Target, a response regulator transcription factor from Nitriliruptor: MTRILIVEDDPHVAALVTGLLEFEGYEVVTAVDGLEGLFKVRNADVDAVVLDVMMPDIDGTRVLQQLLEEHDGSLPVPILVMTGSTLGARRCRELLGVRAVIDKPFDPEVLVERVREMLAAATDGPTS

Starting nanobody, numbered sequentially: QVQLQESGGGLVEAGGSLRLSCLGSGLTYPLLNMGWFRQAPGKEREFVASISEDGITKNYADSVKGRFTISRDNAKNTVYLQMSSLKPEDTAVYYCAGLLPNYSIVWGQGTQVTVSS

The predicted pose of the binder on its target:
């Protein structure tokens, strides 16, 4: 079963995204902040990450930069970024590409589509 | 070189209390988020609690909410876990963790907590 990590400090957003992904048949694990999130990205057996970069205690953009640096410009698993910040969204699009970023508030169908898309690219892409 | 050292573990009866401490050394700058994880025999290491750099934002696993309190003293480079109403299910090795400014995680060596029924 495909396991997706959600890193989100807002419990209402975490519950919404969890429900959407579980309805699609994914297993969901959550992290409430960047420390738990980084632990799980590096140590948990997850297939993809949905990351809210607007957490009060950690700069999600810097998390992405660090993961990219550790992996020679690539990510250990696909990451879909959620953000309510125009500046944060621009930074993440520059790092990951436009399809790896979704703005809050988001259309639930778009979130599900983007998760499916990034999982498919990770298993069927020319680099995998 | 940054190191974390846990203390305060031990054997305690169910319903009892313990206070874990985690001292950071070799710091040229403060750690960002700090927290506690635990690992029971035969289980994966799991999140227990975290605290932001300024000490204001605190998060807890559901299984410990209302019983455990995390705090930090940045002047002493120390994070604490006050554990109350302990249950046998809390038996585990407890690990301190902290984020470096480059977002690497530094870990302590762990301290054993054993809760007898």
């Amino acid at each position: 079963m495909t396991r997706i990590l959600i890193v989100e400090d807002d419990p209402h957003v975490a519950a919404l995204v969890t429900g959407l992904l579980e309805f699609e048949g994914y297993e969901v694990v959550t992290a409430v902040d960047g420390l738990e999130g980084l632990f799980k990205v590096r140590n948990a057996d997850v297939d993809a990450v949905v990351l809210d970069v607007m957490m009060p205690d950690i700069d999600g953009t810097r998390v992405l930069q660090q993961l990219l640096e550790e992996h020679d410009g690539s990510l250990p698993v696909p990451i879909l970024v959620m953000t309510g910040s125009t500046l944060g969204a621009r930074r993440c699009r520059e790092l990951l590409g436009v399809r790896a970023v979704i703005d809050k508030p988001f259309d639930p169908e778009v979130l599900v589509e983007r998760v499916r898309e990034m999982l498919a690219a990770a298993t069927d892409g020319p680099t995998s | 070189q940054v190191q974390l050292q846990e203390s305060g573990g031990g054997l305690v009866e169910a319903g009892g209390s313990l206070r874990l401490s985690c001292l950071g050394s070799g710091l040229t700058y403060p750690l960002l988020n700090m927290g506690w994880f635990r690992q029971a025999p035969g289980k994966e290491r799991e999140f227990v609690a975290s605290i932001s750099e300024d000490g204001i934002t605190k998060n807890y696993a559901d299984s410990v909410k209302g019983r455990f309190t995390i705090s930090r003293d940045n002047a002493k480079n120390t994070v604490y876990l006050q554990m109350s109403s302990l249950k046998p299910e809390d038996t585990a090795v407890y690990y301190c963790a902290g984020l470096l400014p480059n977002y690497s995680i530094v870990w302590g060596q762990g301290t054993q907590v054993t809760v007898s029924s």

All structures and outcomes described here were computationally predicted rather than measured.

## Round 1: I105T

Binder Ile105, in CDR3, rested against target Leu35, Leu38 and Phe39. With I105T in place, the binder plausibly bound about as well, and the starting design remained the reference. Threonine exchanged those nonpolar contacts for a hydrogen bond to target Arg42, which may have offset their loss.

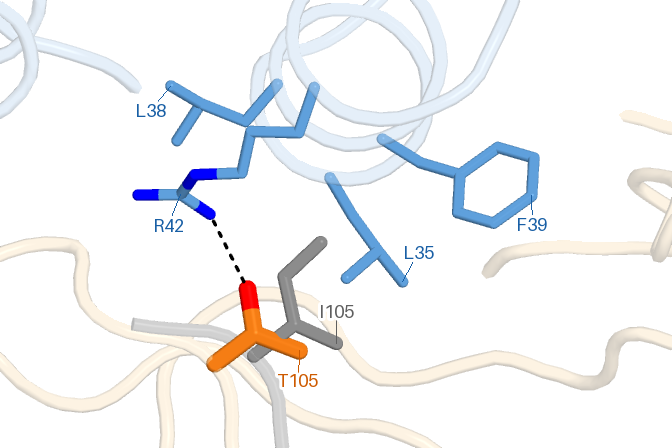
I105T beside target Leu35, Leu38, Phe39 and Arg42, with the old side chain gray, the new one orange and target residues blue. Here and below, any dashes link polar atoms that lie close in one sampled model; the text goes by what most predictions agree on, which may be fewer bonds.

## Round 2: N33R

Binder Asn33, in CDR1, hydrogen-bonded to the target's loop residues Asp33 and Asp57. In silico, N33R raised affinity, and the variant became the reference. Arginine formed salt bridges with both aspartates and reached target Leu35, while binder Asn59 gained a hydrogen bond to target Asp33. A long, positive side chain probably suited this acidic pair better than a short, neutral amide.

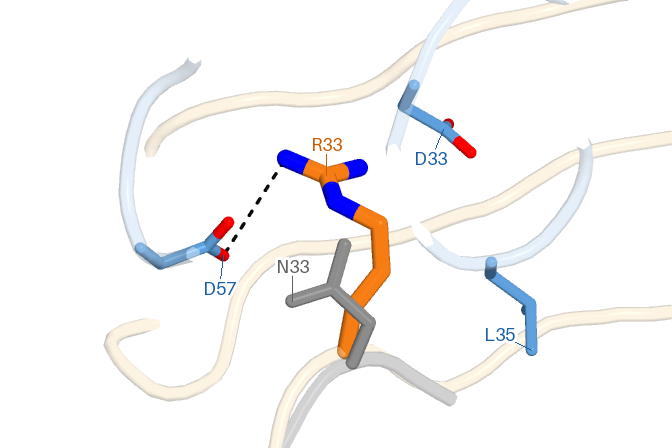
N33R with target Asp33, Leu35 and Asp57.

## Round 3: G35A

Binder Gly35, in CDR1, only grazed target Leu35. G35A yielded a far looser predicted binder and was dropped. The variant could not be placed reliably on the target. Since alanine adds just a methyl group, the position may have lacked room for any side chain, or needed glycine's backbone freedom.

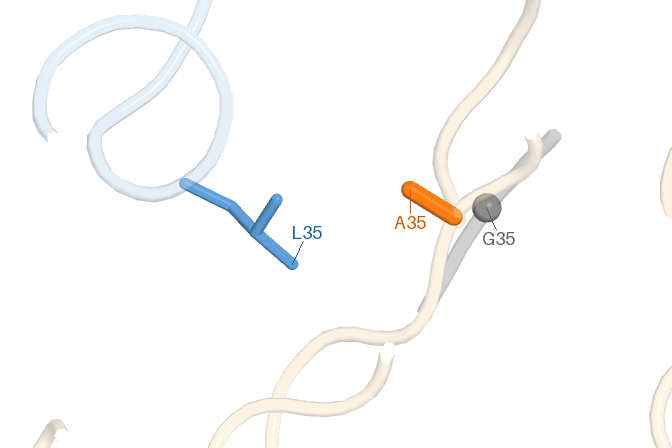
G35A next to target Leu35.

## Round 4: L99F and Y103I

In the binder's CDR3, Leu99 touched target Leu35 and Leu38. Binder Tyr103 lay against target Leu38, Ile58, Arg62 and Val63, hydrogen-bonding to the backbone of Asp59 and, through its own backbone, to Arg42. With L99F and Y103I applied, predicted binding fell sharply, and the reference stood. No dependable binding mode emerged. Isoleucine lacks tyrosine's reach and hydroxyl, and phenylalanine may have crowded the target helix, but their effects could not be separated.

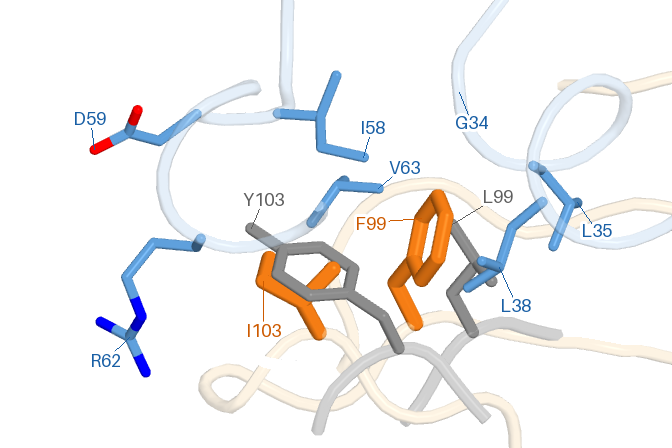
L99F and Y103I among target Leu35, Leu38, Ile58, Asp59, Arg62 and Val63.

## Round 5: R33K, G98Y and L99F

Binder Arg33 bridged target Asp33 and Asp57, while binder Gly98 brushed target Leu35 and binder Leu99 met Leu35 and Leu38. After R33K, G98Y and L99F, the binder was expected to bind much more loosely, and none was kept. Its placement was uncertain. Lysine preserved the charge, so two neighboring aromatic rings seemed the likelier problem, although the loss of arginine's hydrogen-bonding geometry could also have mattered.

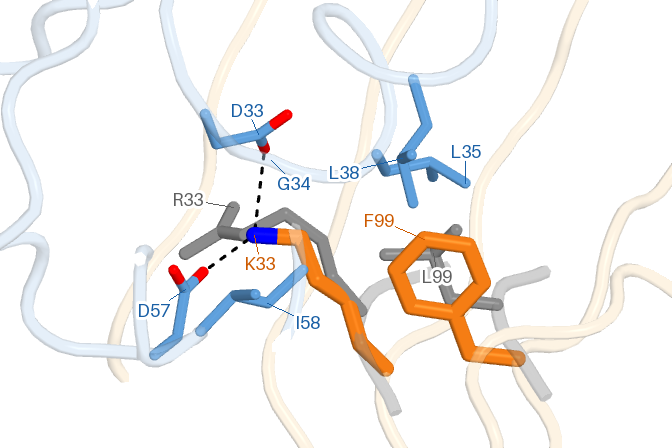
R33K and L99F near target Asp33, Leu35, Leu38 and Asp57.

## Round 6: S52A, L99I and P101D

Binder Ser52, in CDR2, contacted target Asp57; binder Leu99 met target Leu35 and Leu38; and binder Pro101 skimmed target Arg62. With S52A, L99I and P101D in place, the modelled binder bound less well and was set aside. Ala52 and Asp101 kept their predecessors' contacts, but binder Ile99 and Tyr103 both lost target Leu38. Isoleucine branches closer to the backbone than leucine and may have disturbed this cluster, though it was not tested alone.

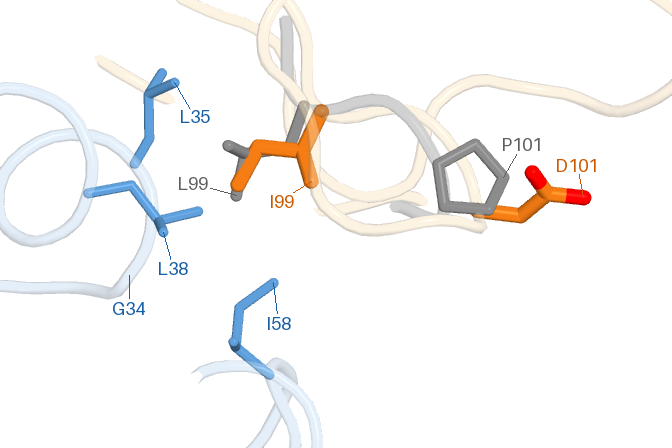
L99I and P101D with target Gly34, Leu35, Leu38 and Ile58.

## Round 7: G35F and T57F

Binder Gly35 lay just within reach of target Leu35, and binder Thr57, in CDR2, had no consistent partner. In silico, G35F and T57F lowered affinity greatly, leaving the reference unchanged. No convincing complex was found. Given the result with alanine, a ring at position 35 was the stronger suspect, while the effect of T57F remained unknown.

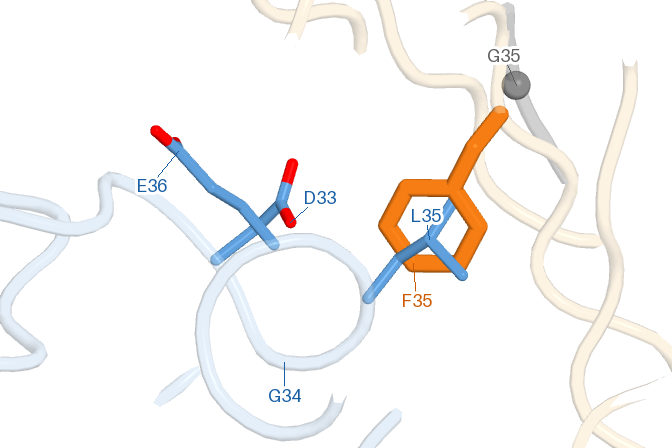
G35F overlaid on the earlier design's pose, near target Asp33, Gly34, Leu35 and Glu36.

## Round 8: S52K and L99V

Binder Ser52 sat against target Asp57, and binder Leu99 against target Leu35 and Leu38. S52K and L99V yielded a much weaker predicted binder and were discarded. The pose was too uncertain to supply contacts. Valine may have been too short to span the target leucines, or lysine too large to fit despite the nearby negative charge.

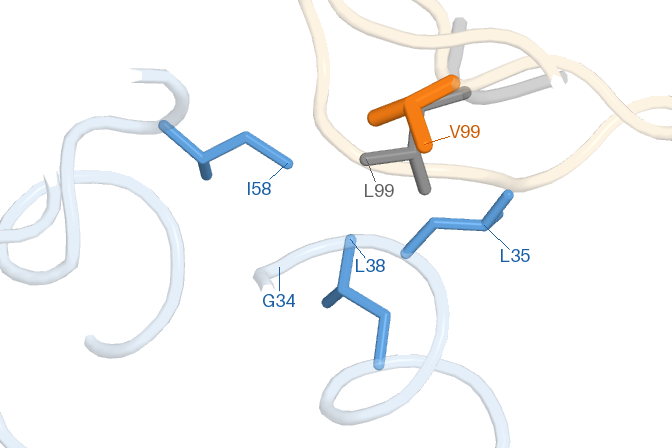
L99V facing target Gly34, Leu35, Leu38 and Ile58.

## Round 9: T57R and N59S

In the binder's CDR2, Thr57 made no lasting contact, while Asn59 touched target Val32 and hydrogen-bonded to target Asp33. When T57R and N59S were applied, computed binding went up, and both entered the reference. Binder Arg57 now leaned on target Pro56, and binder Ser59 preserved asparagine's contacts. The added contact, and perhaps positive charge near an acidic loop, could explain the gain, but no new salt bridge appeared and neither mutation was isolated.

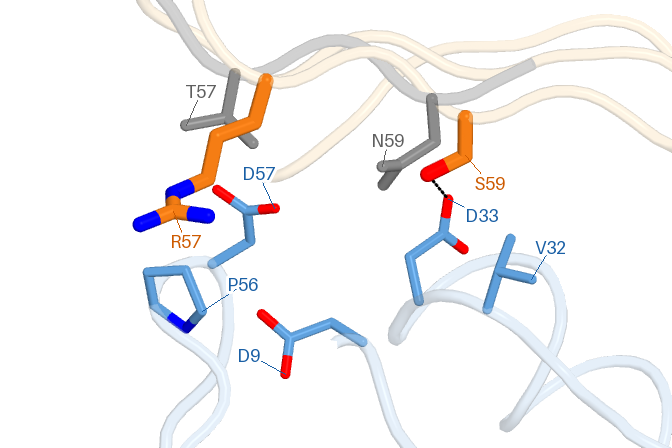
T57R and N59S with target Asp9, Val32, Asp33, Pro56 and Asp57.

## Round 10: Y29E, M34Q and S59N

In the binder's CDR1, Tyr29 had no regular target partner and Met34 lightly touched target Leu35. Binder Ser59 engaged target Val32 and Asp33. After Y29E, M34Q and the reversion S59N, the binder was predicted to bind tighter and became the reference. Contacts at the mutated positions stayed the same; elsewhere, binder Leu99 gained target Gly34 and binder Phe47 lost target Val32. These small shifts did not clearly explain the improvement.

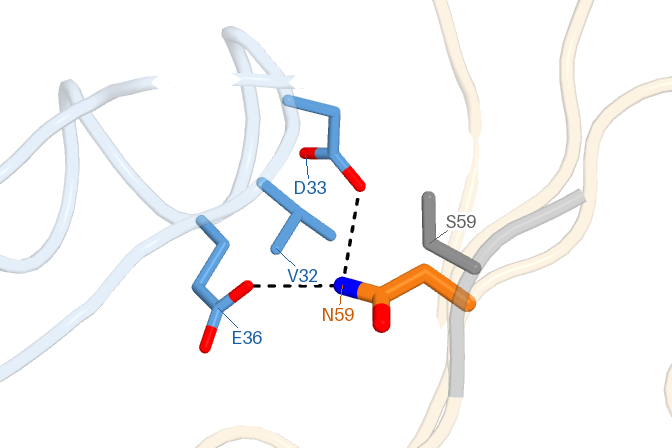
S59N beside target Val32, Asp33 and Glu36.

## Round 11: L32R, G98Y and L99F

Binder Leu32 and Gly98 made glancing contact with target Asp57 and Leu35, respectively, and binder Leu99 covered target Gly34, Leu35 and Leu38. With L32R, G98Y and L99F in place, modelled binding was far worse, so the reference was retained. No reliable pose resulted. The same aromatic pair had appeared in round 5, suggesting crowding at the target helix, though L32R may have contributed.

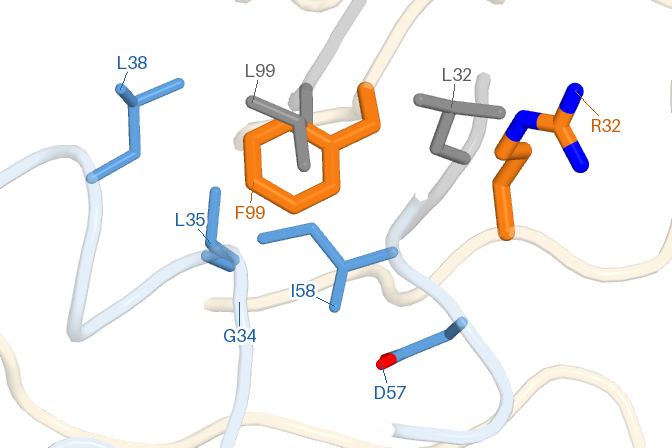
L32R and L99F near target Gly34, Leu35, Leu38 and Asp57.

## Round 12: R33S and A97L

Binder Arg33 paired with target Asp33 and Asp57 and contacted Leu35, which binder Ala97 scarcely reached. In silico, R33S and A97L cut affinity steeply and were not kept. Binder Ser33 only brushed target Leu35 and Ile58. Binder Leu97 pressed on target Leu35, but binder Phe37 and Ile105 lost it. The missing salt bridges probably mattered most, and new contacts from binder Ser52 and Arg57 to target Asp57 evidently did not compensate. The larger leucine may also have displaced its neighbors.

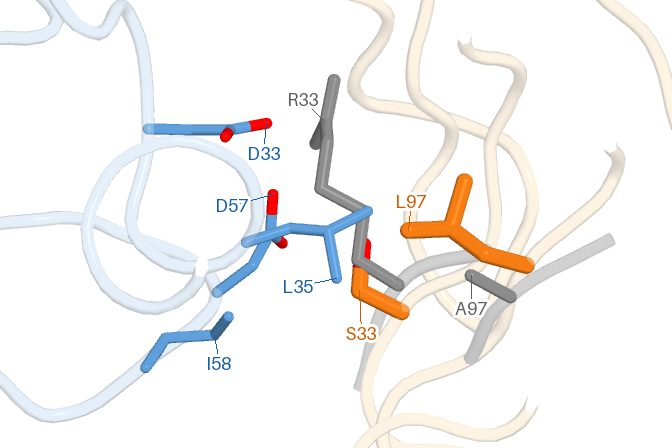
R33S and A97L with target Asp33, Leu35, Asp57 and Ile58.

## Round 13: L32R, S50R and S104V

Binder Ser50, in CDR2, hydrogen-bonded to target Asp33, while binder Leu32 and Ser104 grazed target Asp57 and Arg42, respectively. With L32R, S50R and S104V applied, predicted binding dropped far below that of the reference, which stayed in place. The binder had no well-defined position. Arginine may have been too bulky for serine's site despite its complementary charge, although the other mutations could share the blame.

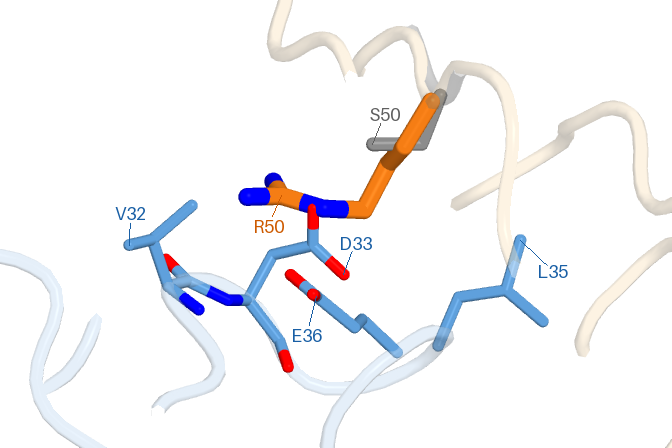
S50R superimposed on the earlier design's pose, by target Val32, Asp33, Leu35 and Glu36.

## Round 14: N59D, L99R and I105V

Binder Asn59 touched target Val32 and hydrogen-bonded to Asp33. Binder Leu99 and Ile105 together covered target Gly34, Leu35, Leu38 and Phe39. After N59D, L99R and I105V, the binder was expected to bind far more loosely and was rejected. Without a trustworthy pose, the causes could only be inferred: aspartate may have repelled target Asp33, arginine may have buried a charge among leucines, and valine offered less nonpolar surface.

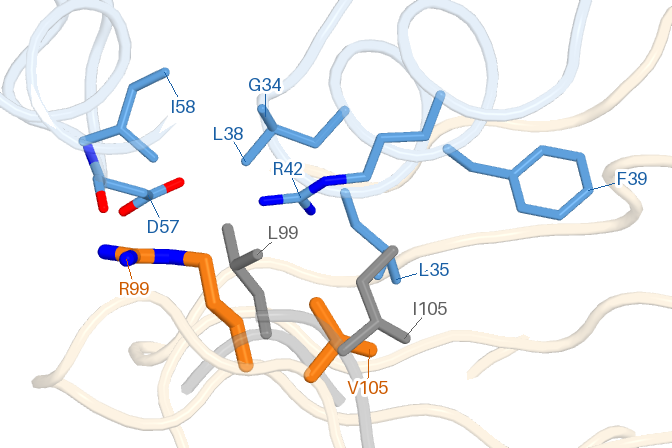
L99R and I105V placed on the earlier design's pose, with target Gly34, Leu35, Leu38 and Phe39.

## Round 15: N59Y and S104E

Binder Asn59 lay against target Val32 and hydrogen-bonded to Asp33, while binder Ser104 made marginal contact with target Arg42. N59Y and S104E yielded a looser predicted binder, and neither was adopted. Binder Tyr59 reached target Asp9, Val32 and Asp33 but lost the hydrogen bond, and binder Glu104 formed no salt bridge with target Arg42. Binder Phe47 regained target Val32, while binder Leu99 lost Gly34. Broader contact may have been a poor exchange for a well-placed polar bond.

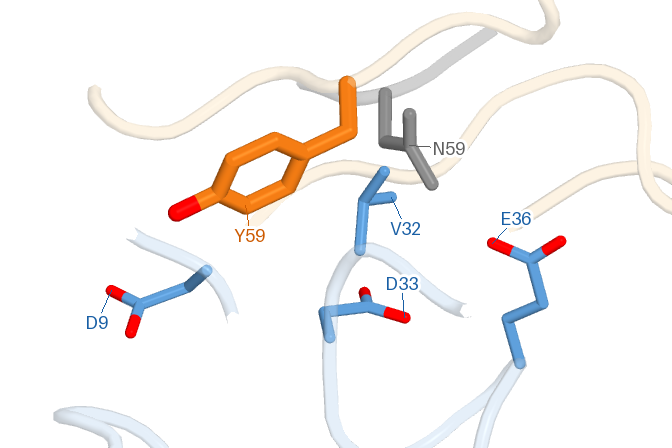
N59Y among target Asp9, Val32, Asp33 and Glu36.

## What the predictions favored

The best design came from round 10 and carried Y29E, N33R, M34Q and T57R. It was predicted to bind far better than the starting nanobody, with moderate confidence in its interface.

Final sequence: QVQLQESGGGLVEAGGSLRLSCLGSGLTEPLLRQGWFRQAPGKEREFVASISEDGIRKNYADSVKGRFTISRDNAKNTVYLQMSSLKPEDTAVYYCAGLLPNYSIVWGQGTQVTVSS

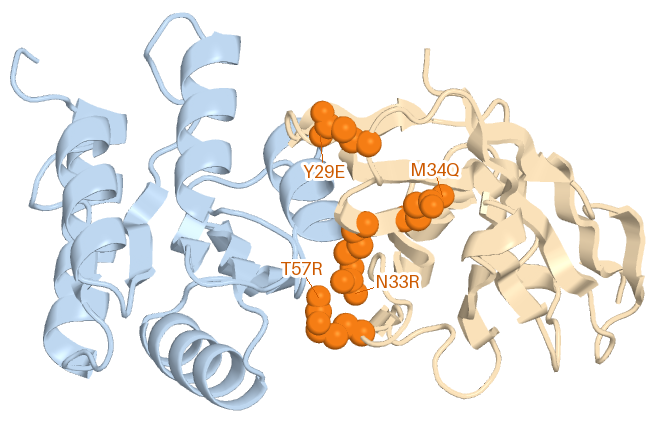
The final complex, with the target pale blue, the binder pale orange and side chains that differ from the start as orange spheres.

At the target's acidic loops, the predictions favored arginine at binder position 33, bridging target Asp33 and Asp57. This was the only gain traced to a single mutation. Small, neutral hydrogen-bonding residues supported it: serine at binder position 50, and asparagine or serine at 59. Binder Arg57, against target Pro56, belonged to a favorable combination, as did binder Glu29 and Gln34, but their individual value was unresolved.

At the target helix bearing Leu35, Leu38 and Phe39, the predictions favored closely fitted nonpolar side chains. Binder Leu99 and Tyr103 were central, with the tyrosine adding hydrogen bonds. Every variant replacing either fared worse, although always alongside other mutations. Binder position 105 accepted isoleucine or threonine. The binder's framework residues Phe37, Arg45 and Trp107 surrounded target Phe39, and binder Phe47 met target Glu36; none of these was varied.

The predictions argued for keeping glycine at binder position 35, where even alanine was costly. Less directly, they argued against shortening Arg33, adding bulk at binder positions 50, 97 or 98, placing an acidic or aromatic residue at 59, and changing the shape or charge of Leu99.